Substitutions in an antibody Fv modelled against a DUF302 domain-containing protein

The target was a DUF302 domain-containing protein from Bacteroidota.

Target sequence: MENDFLLPVTFQGKEREFPVRFLNYGYSSKLEVEIDGTKILFEPDEERNWRALISYEDLVANKNISRELLEAVAGVIEEITK

Starting Fv, numbered sequentially along each chain: VH: QVQLQESGPGLVAPSQSLSITCTVSGFLLKLAQINWVRQPPGKGLEWLGMIQVLGRTGYNSALKSRLSISKDNSKSQVFLKMNSLHTDDTARYYCARAFSLTKLYWGQGTTLTVSS VL: DIVLTQSPASLSASVGETVTITCRASGNANNVLAWYQQKQGKSPQLLVYYASNLADGVPSRFSGSGSGTQYSLKINSLQPEDFGSYYCQHYDIYSLTFGGGTKLEIK

Predicted structure:
């Protein structure tokens, strides 16, 4: 809770805010982002580039969540974590 | 222990400017959205504006021309400035942190009186 | 912006009664609605978030309900410590909106 926040993301000319939770305090850098009720995990690689942890099947099942939106979310996460 | 503490001048003359500081602790300001809300004596709550994680601001449209919100993440401080004060601006001023779309945690507030 | 119309503006009730306060939104608030209690001289305290979830430490005699444009806060078995003012609140990315408030006085 202490590190939970609202992540502002501009996508297709519109700004939205997504609730974010940190997972695994200390070393862990995984973030859980809630998009329209769906919780999506994000993790960094060794270069601190962030990506969503979502399967192709789950992406298809969640038509309100596009790959482009997830890339925009990851971009803002990269901006606030570098 | 999330804490927000407002501090301001207490008494200001009409036509002058207000500056109130919200000092926060128990969380990183750079990861927080902070809202400003005021309450005139005996009246309801009125939202003034907010500053988002990346520094973008939003304001109550009726007051936008007179308001400015800024922050200094390194000092854990958020600043509210309001110009061209008049007696209707007499109120208790609060800062509040948003944890989610509906969860606000409030400071104790500071009273401003605008009087000659 | 969504406007919240809260009713009644004031209410008197006896200890042990059940009271309901309503909040009508000018458009679909999509359950992004909170209820706050404010005792005289104190800052507002969160009671209910996302329309129906009780905040930590809030007694179970409080409950929130509603969806769309119609929301309610219910207080069962009113206690002396429940007097004060109650506000509904809606959040959008660029603004917060508060209802006009309900002053609850205990007889």
């Amino acid at each position: 809770m202490e590190n939970d926040f609202l992540l502002p993301v501009t996508f297709q000319g519109k700004e939205r805010e997504f609730p974010v939770r940190f997972l695994n305090y200390g070393y862990s850098s995984k973030l859980e982002v809630e998009i329209d009720g769906t919780k999506i995990l994000f993790e960094p690689d060794e270069e601190r580039n962030w990506r969503a942890l979502i399967s192709y099947e789950d992406l298809v099942a969640n038509k309100n969540i596009s790959r482009e939106l997830l890339e925009a979310v990851a971009g803002v996460i990269e901006e606030i974590t570098k | 222990q999330v804490q927000l503490q407002e501090s301001g001048p207490g008494l200001v003359a009409p036509s002058q400017s207000l500056s109130i500081t919200c000092t926060v602790s128990g969380f990183l300001l750079k990861l927080a959205q902070i809202n400003w809300v005021r309450q005139p004596p005996g009246k309801g709550l009125e939202w003034l504006g907010m500053i988002q994680v990346l520094g973008r601001t939003g304001y109550n449209s009726a007051l936008k021309s007179r308001l400015s919100i800024s922050k200094d993440n390194s000092k854990s401080q958020v600043f509210l400035k309001m110009n061209s004060l008049h007696t209707d601006d007499t109120a208790r001023y609060y800062c509040a942190r948003a944890f989610s779309l509906t969860k606000l945690y409030w400071g104790q507030g500071t009273t401003l009186t605008v009087s000659s | 912006d969504i406007v919240l119309t809260q009713s009644p503006a004031s209410l008197s009730a006896s200890v042990g009664e059940t009271v309901t306060i309503t909040c009508r939104a000018s458009g679909n608030a999509n359950n992004v609605l909170a209820w706050y209690q404010q005792k005289q001289g104190k800052s507002p305290q969160l009671l209910v978030y996302y329309a129906s979830n009780l905040a930590d430490g809030v007694p179970s005699r409080f409950s929130g309900s509603g969806s769309g444009t119609q929301y309610s806060l219910k207080i069962n078995s009113l206690q002396p410590e429940d007097f004060g003012s109650y506000y509904c609140q809606h959040y959008d990315i660029y603004s917060l909106t508060f209802g006009g408030g309900t002053k609850l006085e205990i007889k």

All structures and effects described here came from structure prediction, and no binding was measured.

The first mutant was heavy Ser100Leu, in CDR-H3, where the serine only grazed target Leu6. Introduced into this binder, it was a predicted setback for binding. The mutant could not be placed reliably on the target, and the serine's faint contact did not explain why.

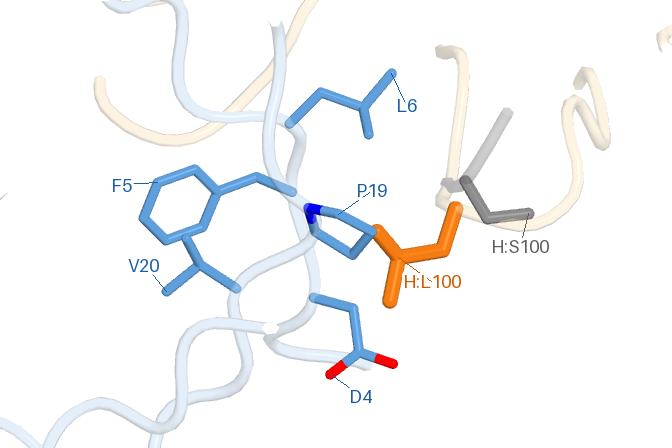
Heavy Ser100Leu near target Asp4, Phe5, Leu6 and Pro19, with the old side chain gray, the new one orange and the target blue. Dashes in these pictures mark polar contacts in a single prediction; the text goes by what most predictions agree on, which may be fewer bonds.

Heavy Leu101Ile altered the neighboring residue, which rested against target Leu6. With this variant adopted, the binder was expected to bind more loosely. Its position became uncertain, perhaps because isoleucine branches closer to the backbone and fitted the loop less well.

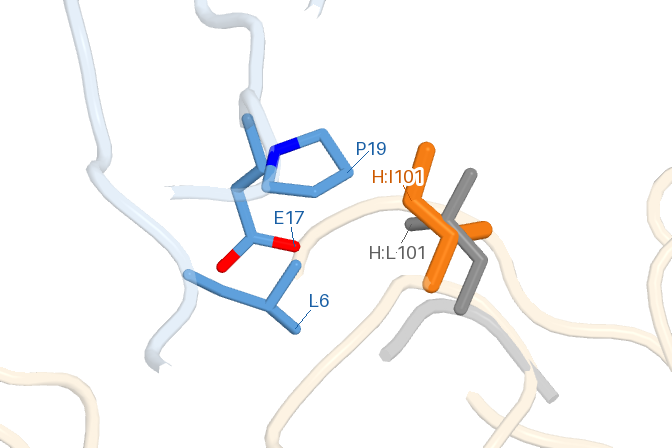
Heavy Leu101Ile near target Leu6, Glu17 and Pro19.

Light Tyr50Trp enlarged a CDR-L2 residue that just brushed target Pro19. According to the prediction, it made the binder worse at holding the target. No dependable arrangement emerged, possibly because the larger ring lacked room.

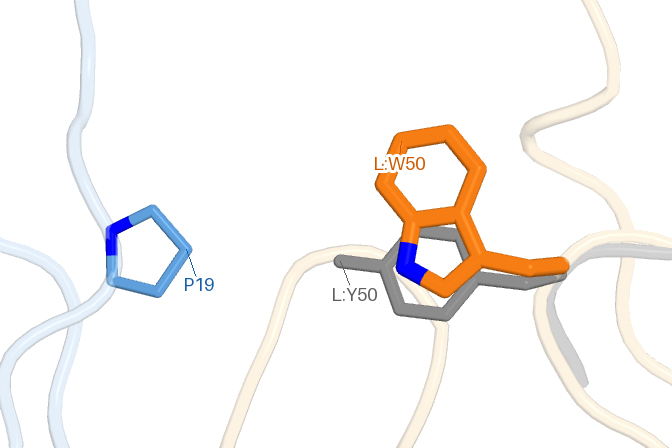
Light Tyr50Trp near target Pro19.

Heavy Leu31Val shortened a CDR-H1 side chain lying against target Phe5, Phe22 and Ile80. The model's estimate was that binding stayed about the same. Valine reached only Phe5, suggesting that the other contacts were dispensable here. The starting design remained the running best.

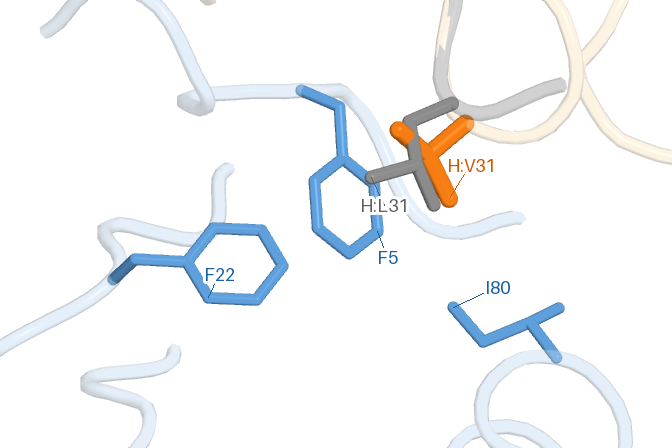
Heavy Leu31Val beside target Phe5, Phe22 and Ile80.

Heavy Leu31Ile + heavy Leu54Phe changed that leucine again, along with a CDR-H2 leucine touching target Pro8, Glu79 and Ile80. Together they were a predicted setback for binding. The complex was poorly defined. Crowding near the target helix was plausible, but neither substitution could be singled out.

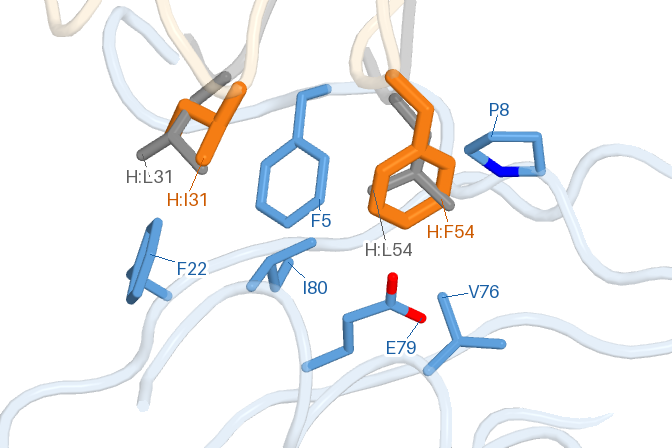
Heavy Leu31Ile + heavy Leu54Phe near target Phe5, Pro8, Phe22, Glu79 and Ile80.

In heavy Gln33Ile + heavy Arg97Tyr, the CDR-H1 glutamine had hydrogen-bonded to target Glu17, and the CDR-H3 arginine to the backbone of target Glu2 and Asp4. This variant was expected to bind far more loosely. It had no trustworthy placement. Losing hydrogen bonds and a positive charge beside acidic residues was a likely cause, though each substitution's share was unknown.

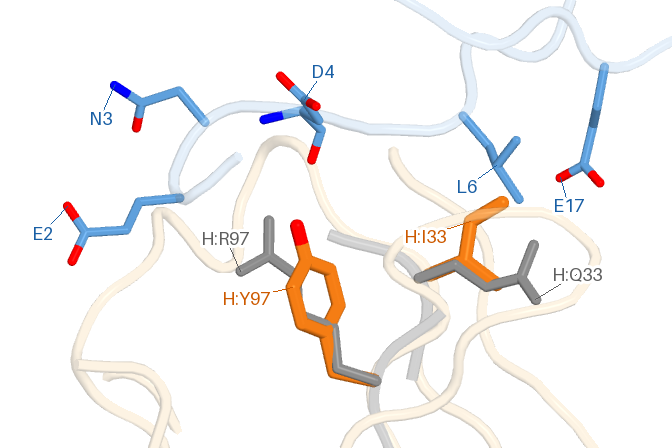
Heavy Gln33Ile + heavy Arg97Tyr, overlaid on the earlier design's pose, near target Glu2, Asp4 and Glu17.

Heavy Phe99Asn replaced a CDR-H3 ring that leaned on target Met1. According to the prediction, it made the binder far better at holding the target. Asparagine hydrogen-bonded to target Glu2 and lay against Asp4, so its amide probably suited this acidic stretch better than a ring with no hydrogen-bond donor. This mutant became the running best.

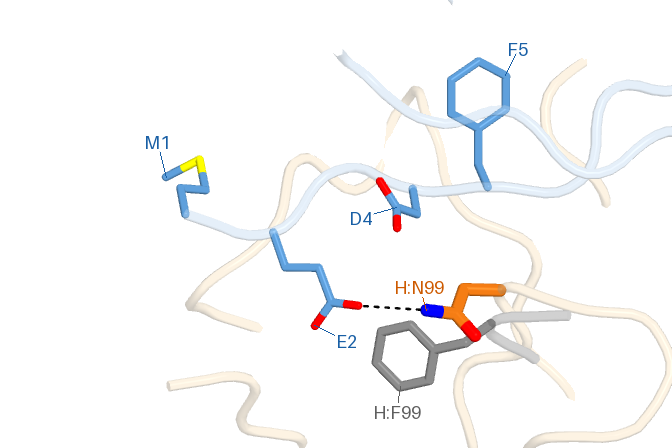
Heavy Phe99Asn near target Met1, Glu2, Asp4 and Phe5.

Heavy Gln33Lys + heavy Asn99Trp replaced the residues hydrogen-bonded to target Glu17 and Glu2, respectively. The computed result was essentially unchanged binding. Lysine formed a salt bridge with Glu17 and tryptophan covered target Met1, Glu2 and Asp4, while heavy Leu54 lost touch with target Glu79 and Ile80. Gains and losses may have cancelled, and the pair was not kept.

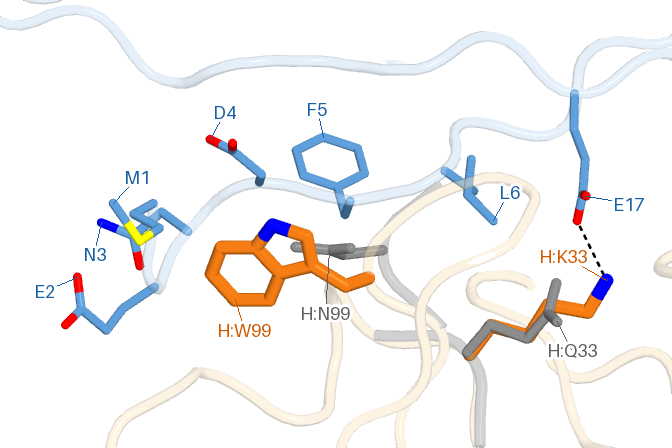
Heavy Gln33Lys + heavy Asn99Trp near target Met1, Glu2, Asp4 and Glu17.

Heavy Arg97Asn removed an arginine that now made a salt bridge with target Glu2 and a hydrogen bond to the Asp4 backbone. In this binder, it was a predicted setback. Asparagine made no lasting contact with the target, presumably lacking both the reach and the charge.

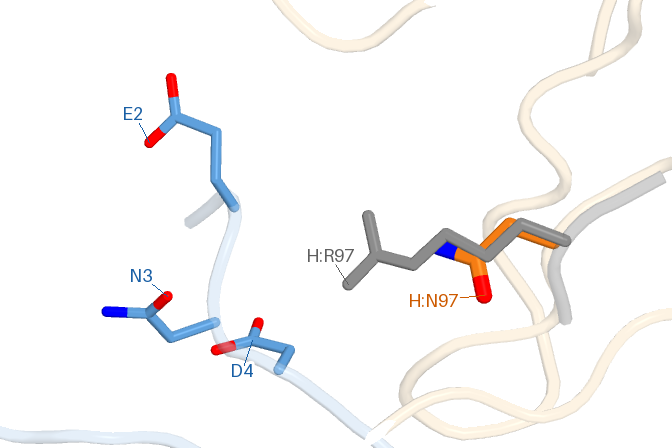
Heavy Arg97Asn near target Glu2, Asn3 and Asp4.

Heavy Thr102Arg + light Tyr91His changed a CDR-H3 threonine with no stable target contact and a CDR-L3 tyrosine that touched and hydrogen-bonded to target Glu17. With both adopted, the binder was expected to bind more tightly. Arginine lay along target Leu6 and formed a salt bridge with Glu17, while histidine only skimmed them. The new charge pair may have helped, but neither substitution was tested alone. Both entered the running best.

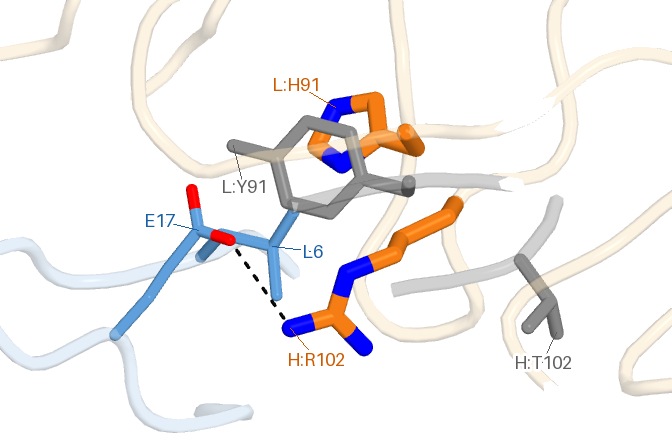
Heavy Thr102Arg + light Tyr91His beside target Leu6 and Glu17.

Light Leu33Phe altered a CDR-L1 residue that did not engage the target. According to the prediction, the binder was no better or worse at holding on. Phenylalanine also made no steady contact, which probably explained the result, although heavy Lys30 lost a hydrogen bond to the target Lys82 backbone. The running best stood.

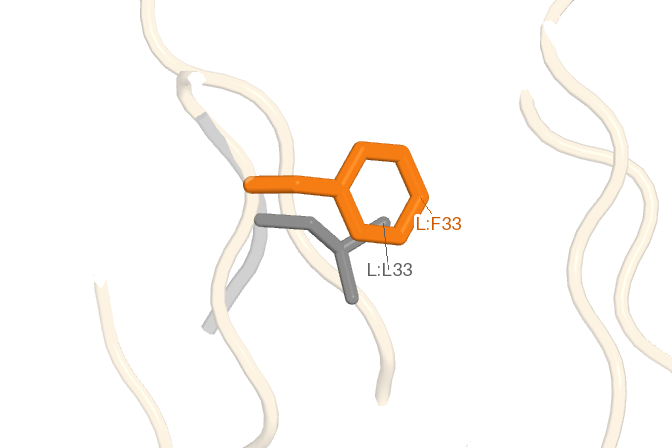
Light Leu33Phe, with no target residue close enough to draw.

Next came heavy Ser100Ala + light Ile93Met. By now the serine touched target Asp4, Phe5 and Pro19, hydrogen-bonding to Asp4 through both side chain and backbone. The CDR-L3 isoleucine touched target Pro8, Glu15, Arg16 and Glu17. The model indicated little change in binding. Alanine kept all but the side-chain hydrogen bond and methionine all but Pro8, so enough probably survived, despite hydrogen bonds lost at heavy Lys30 and Gln33. Neither substitution was kept.

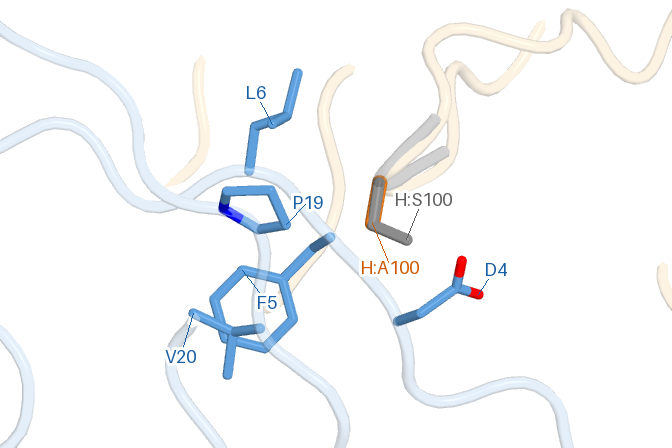
Heavy Ser100Ala near target Asp4, Phe5, Leu6 and Pro19.

Heavy Arg97Gly deleted a side chain that now formed salt bridges with both target Glu2 and Asp4 and bonded to the Asp4 backbone. It was a large predicted setback for binding. Glycine merely grazed target Met1, and heavy Gly26 lost its backbone hydrogen bond with Glu2. The arginine apparently anchored the target's acidic N-terminus.

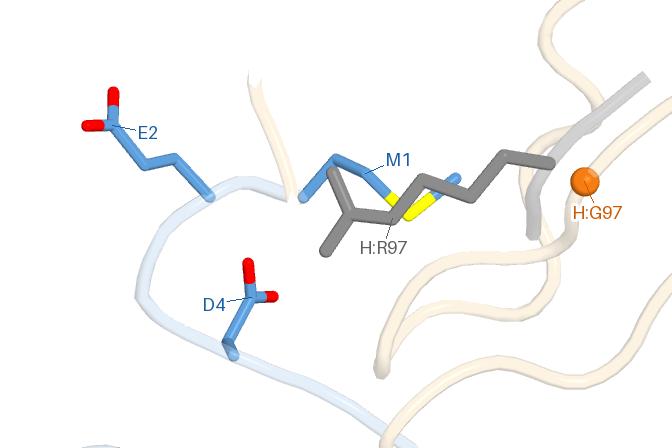
Heavy Arg97Gly near target Met1, Glu2 and Asp4.

Heavy Gln52Ile replaced a CDR-H2 glutamine hydrogen-bonded to target Glu17. With this variant adopted, the binder was expected to bind more tightly. Isoleucine settled against target Pro8, and heavy Gln33 also let go of Glu17. With heavy Arg102 already pairing with that glutamate, nonpolar contact was probably worth more than the hydrogen bonds. This became the running best.

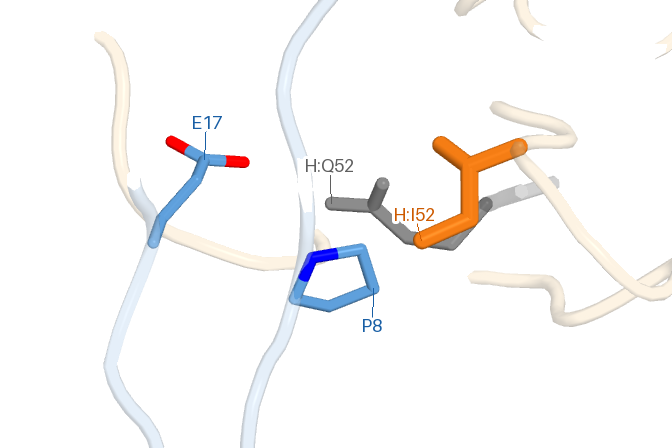
Heavy Gln52Ile near target Pro8 and Glu17.

Heavy Ser100Tyr replaced the serine that hydrogen-bonded to target Asp4 and touched Phe5 and Pro19. According to the prediction, the binder held the target about as well as before. Tyrosine touched those residues and reached target Arg21, but the hydrogen bonds disappeared, as did the heavy Arg97 salt bridge with Asp4. The added surface may only have offset these losses, and the substitution was not kept.

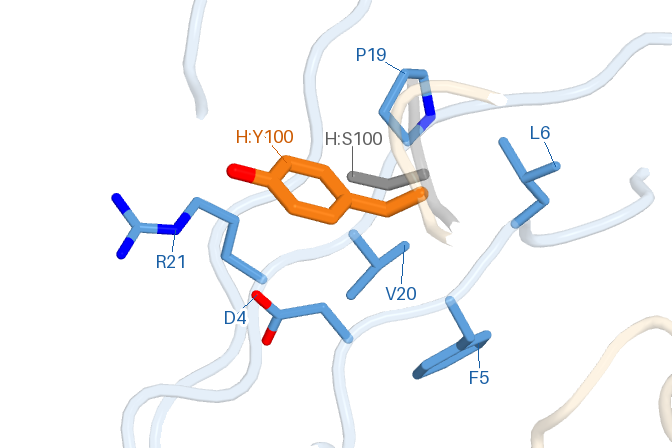
Heavy Ser100Tyr near target Asp4, Phe5, Pro19 and Arg21.

The best design overall carried heavy Gln52Ile + heavy Phe99Asn + heavy Thr102Arg + light Tyr91His. It had a confidently modelled interface and was predicted to bind far better than the start.

Its sequence: VH: QVQLQESGPGLVAPSQSLSITCTVSGFLLKLAQINWVRQPPGKGLEWLGMIIVLGRTGYNSALKSRLSISKDNSKSQVFLKMNSLHTDDTARYYCARANSLRKLYWGQGTTLTVSS VL: DIVLTQSPASLSASVGETVTITCRASGNANNVLAWYQQKQGKSPQLLVYYASNLADGVPSRFSGSGSGTQYSLKINSLQPEDFGSYYCQHHDIYSLTFGGGTKLEIK

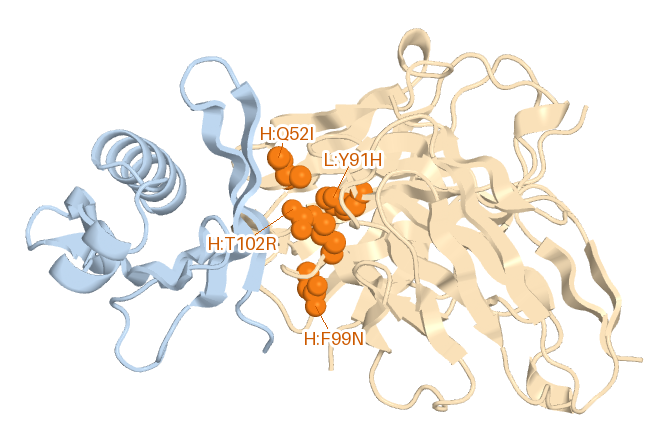
The whole final complex, with the target pale blue, the binder pale orange and the side chains that differ from the start as orange spheres.

The predictions favored long, positive side chains facing the target's acidic residues. Heavy Arg97, paired with Glu2 and Asp4, was the clearest requirement, while heavy Arg102, introduced alongside light His91, met Glu17. Asparagine was strongly preferred to phenylalanine at heavy 99, although it kept no steady contact in the final complex.

Aliphatic residues suited the nonpolar surface: heavy Ile52 and Val53 at target Pro8, heavy Leu54 at the helix bearing Glu79 and Ile80, and heavy Leu31, or valine, at Phe5. Light Ile93 and Tyr94 covered the target strand around Glu15. Heavy Ser100 bonded to target Asp4, and its tolerance seemed to depend on context, since leucine fared worse early while tyrosine was neutral later.

Above all, the predictions argued against replacing heavy Arg97. They also disfavored isoleucine at heavy 101, tryptophan at light 50 and the combination heavy Leu31Ile + heavy Leu54Phe.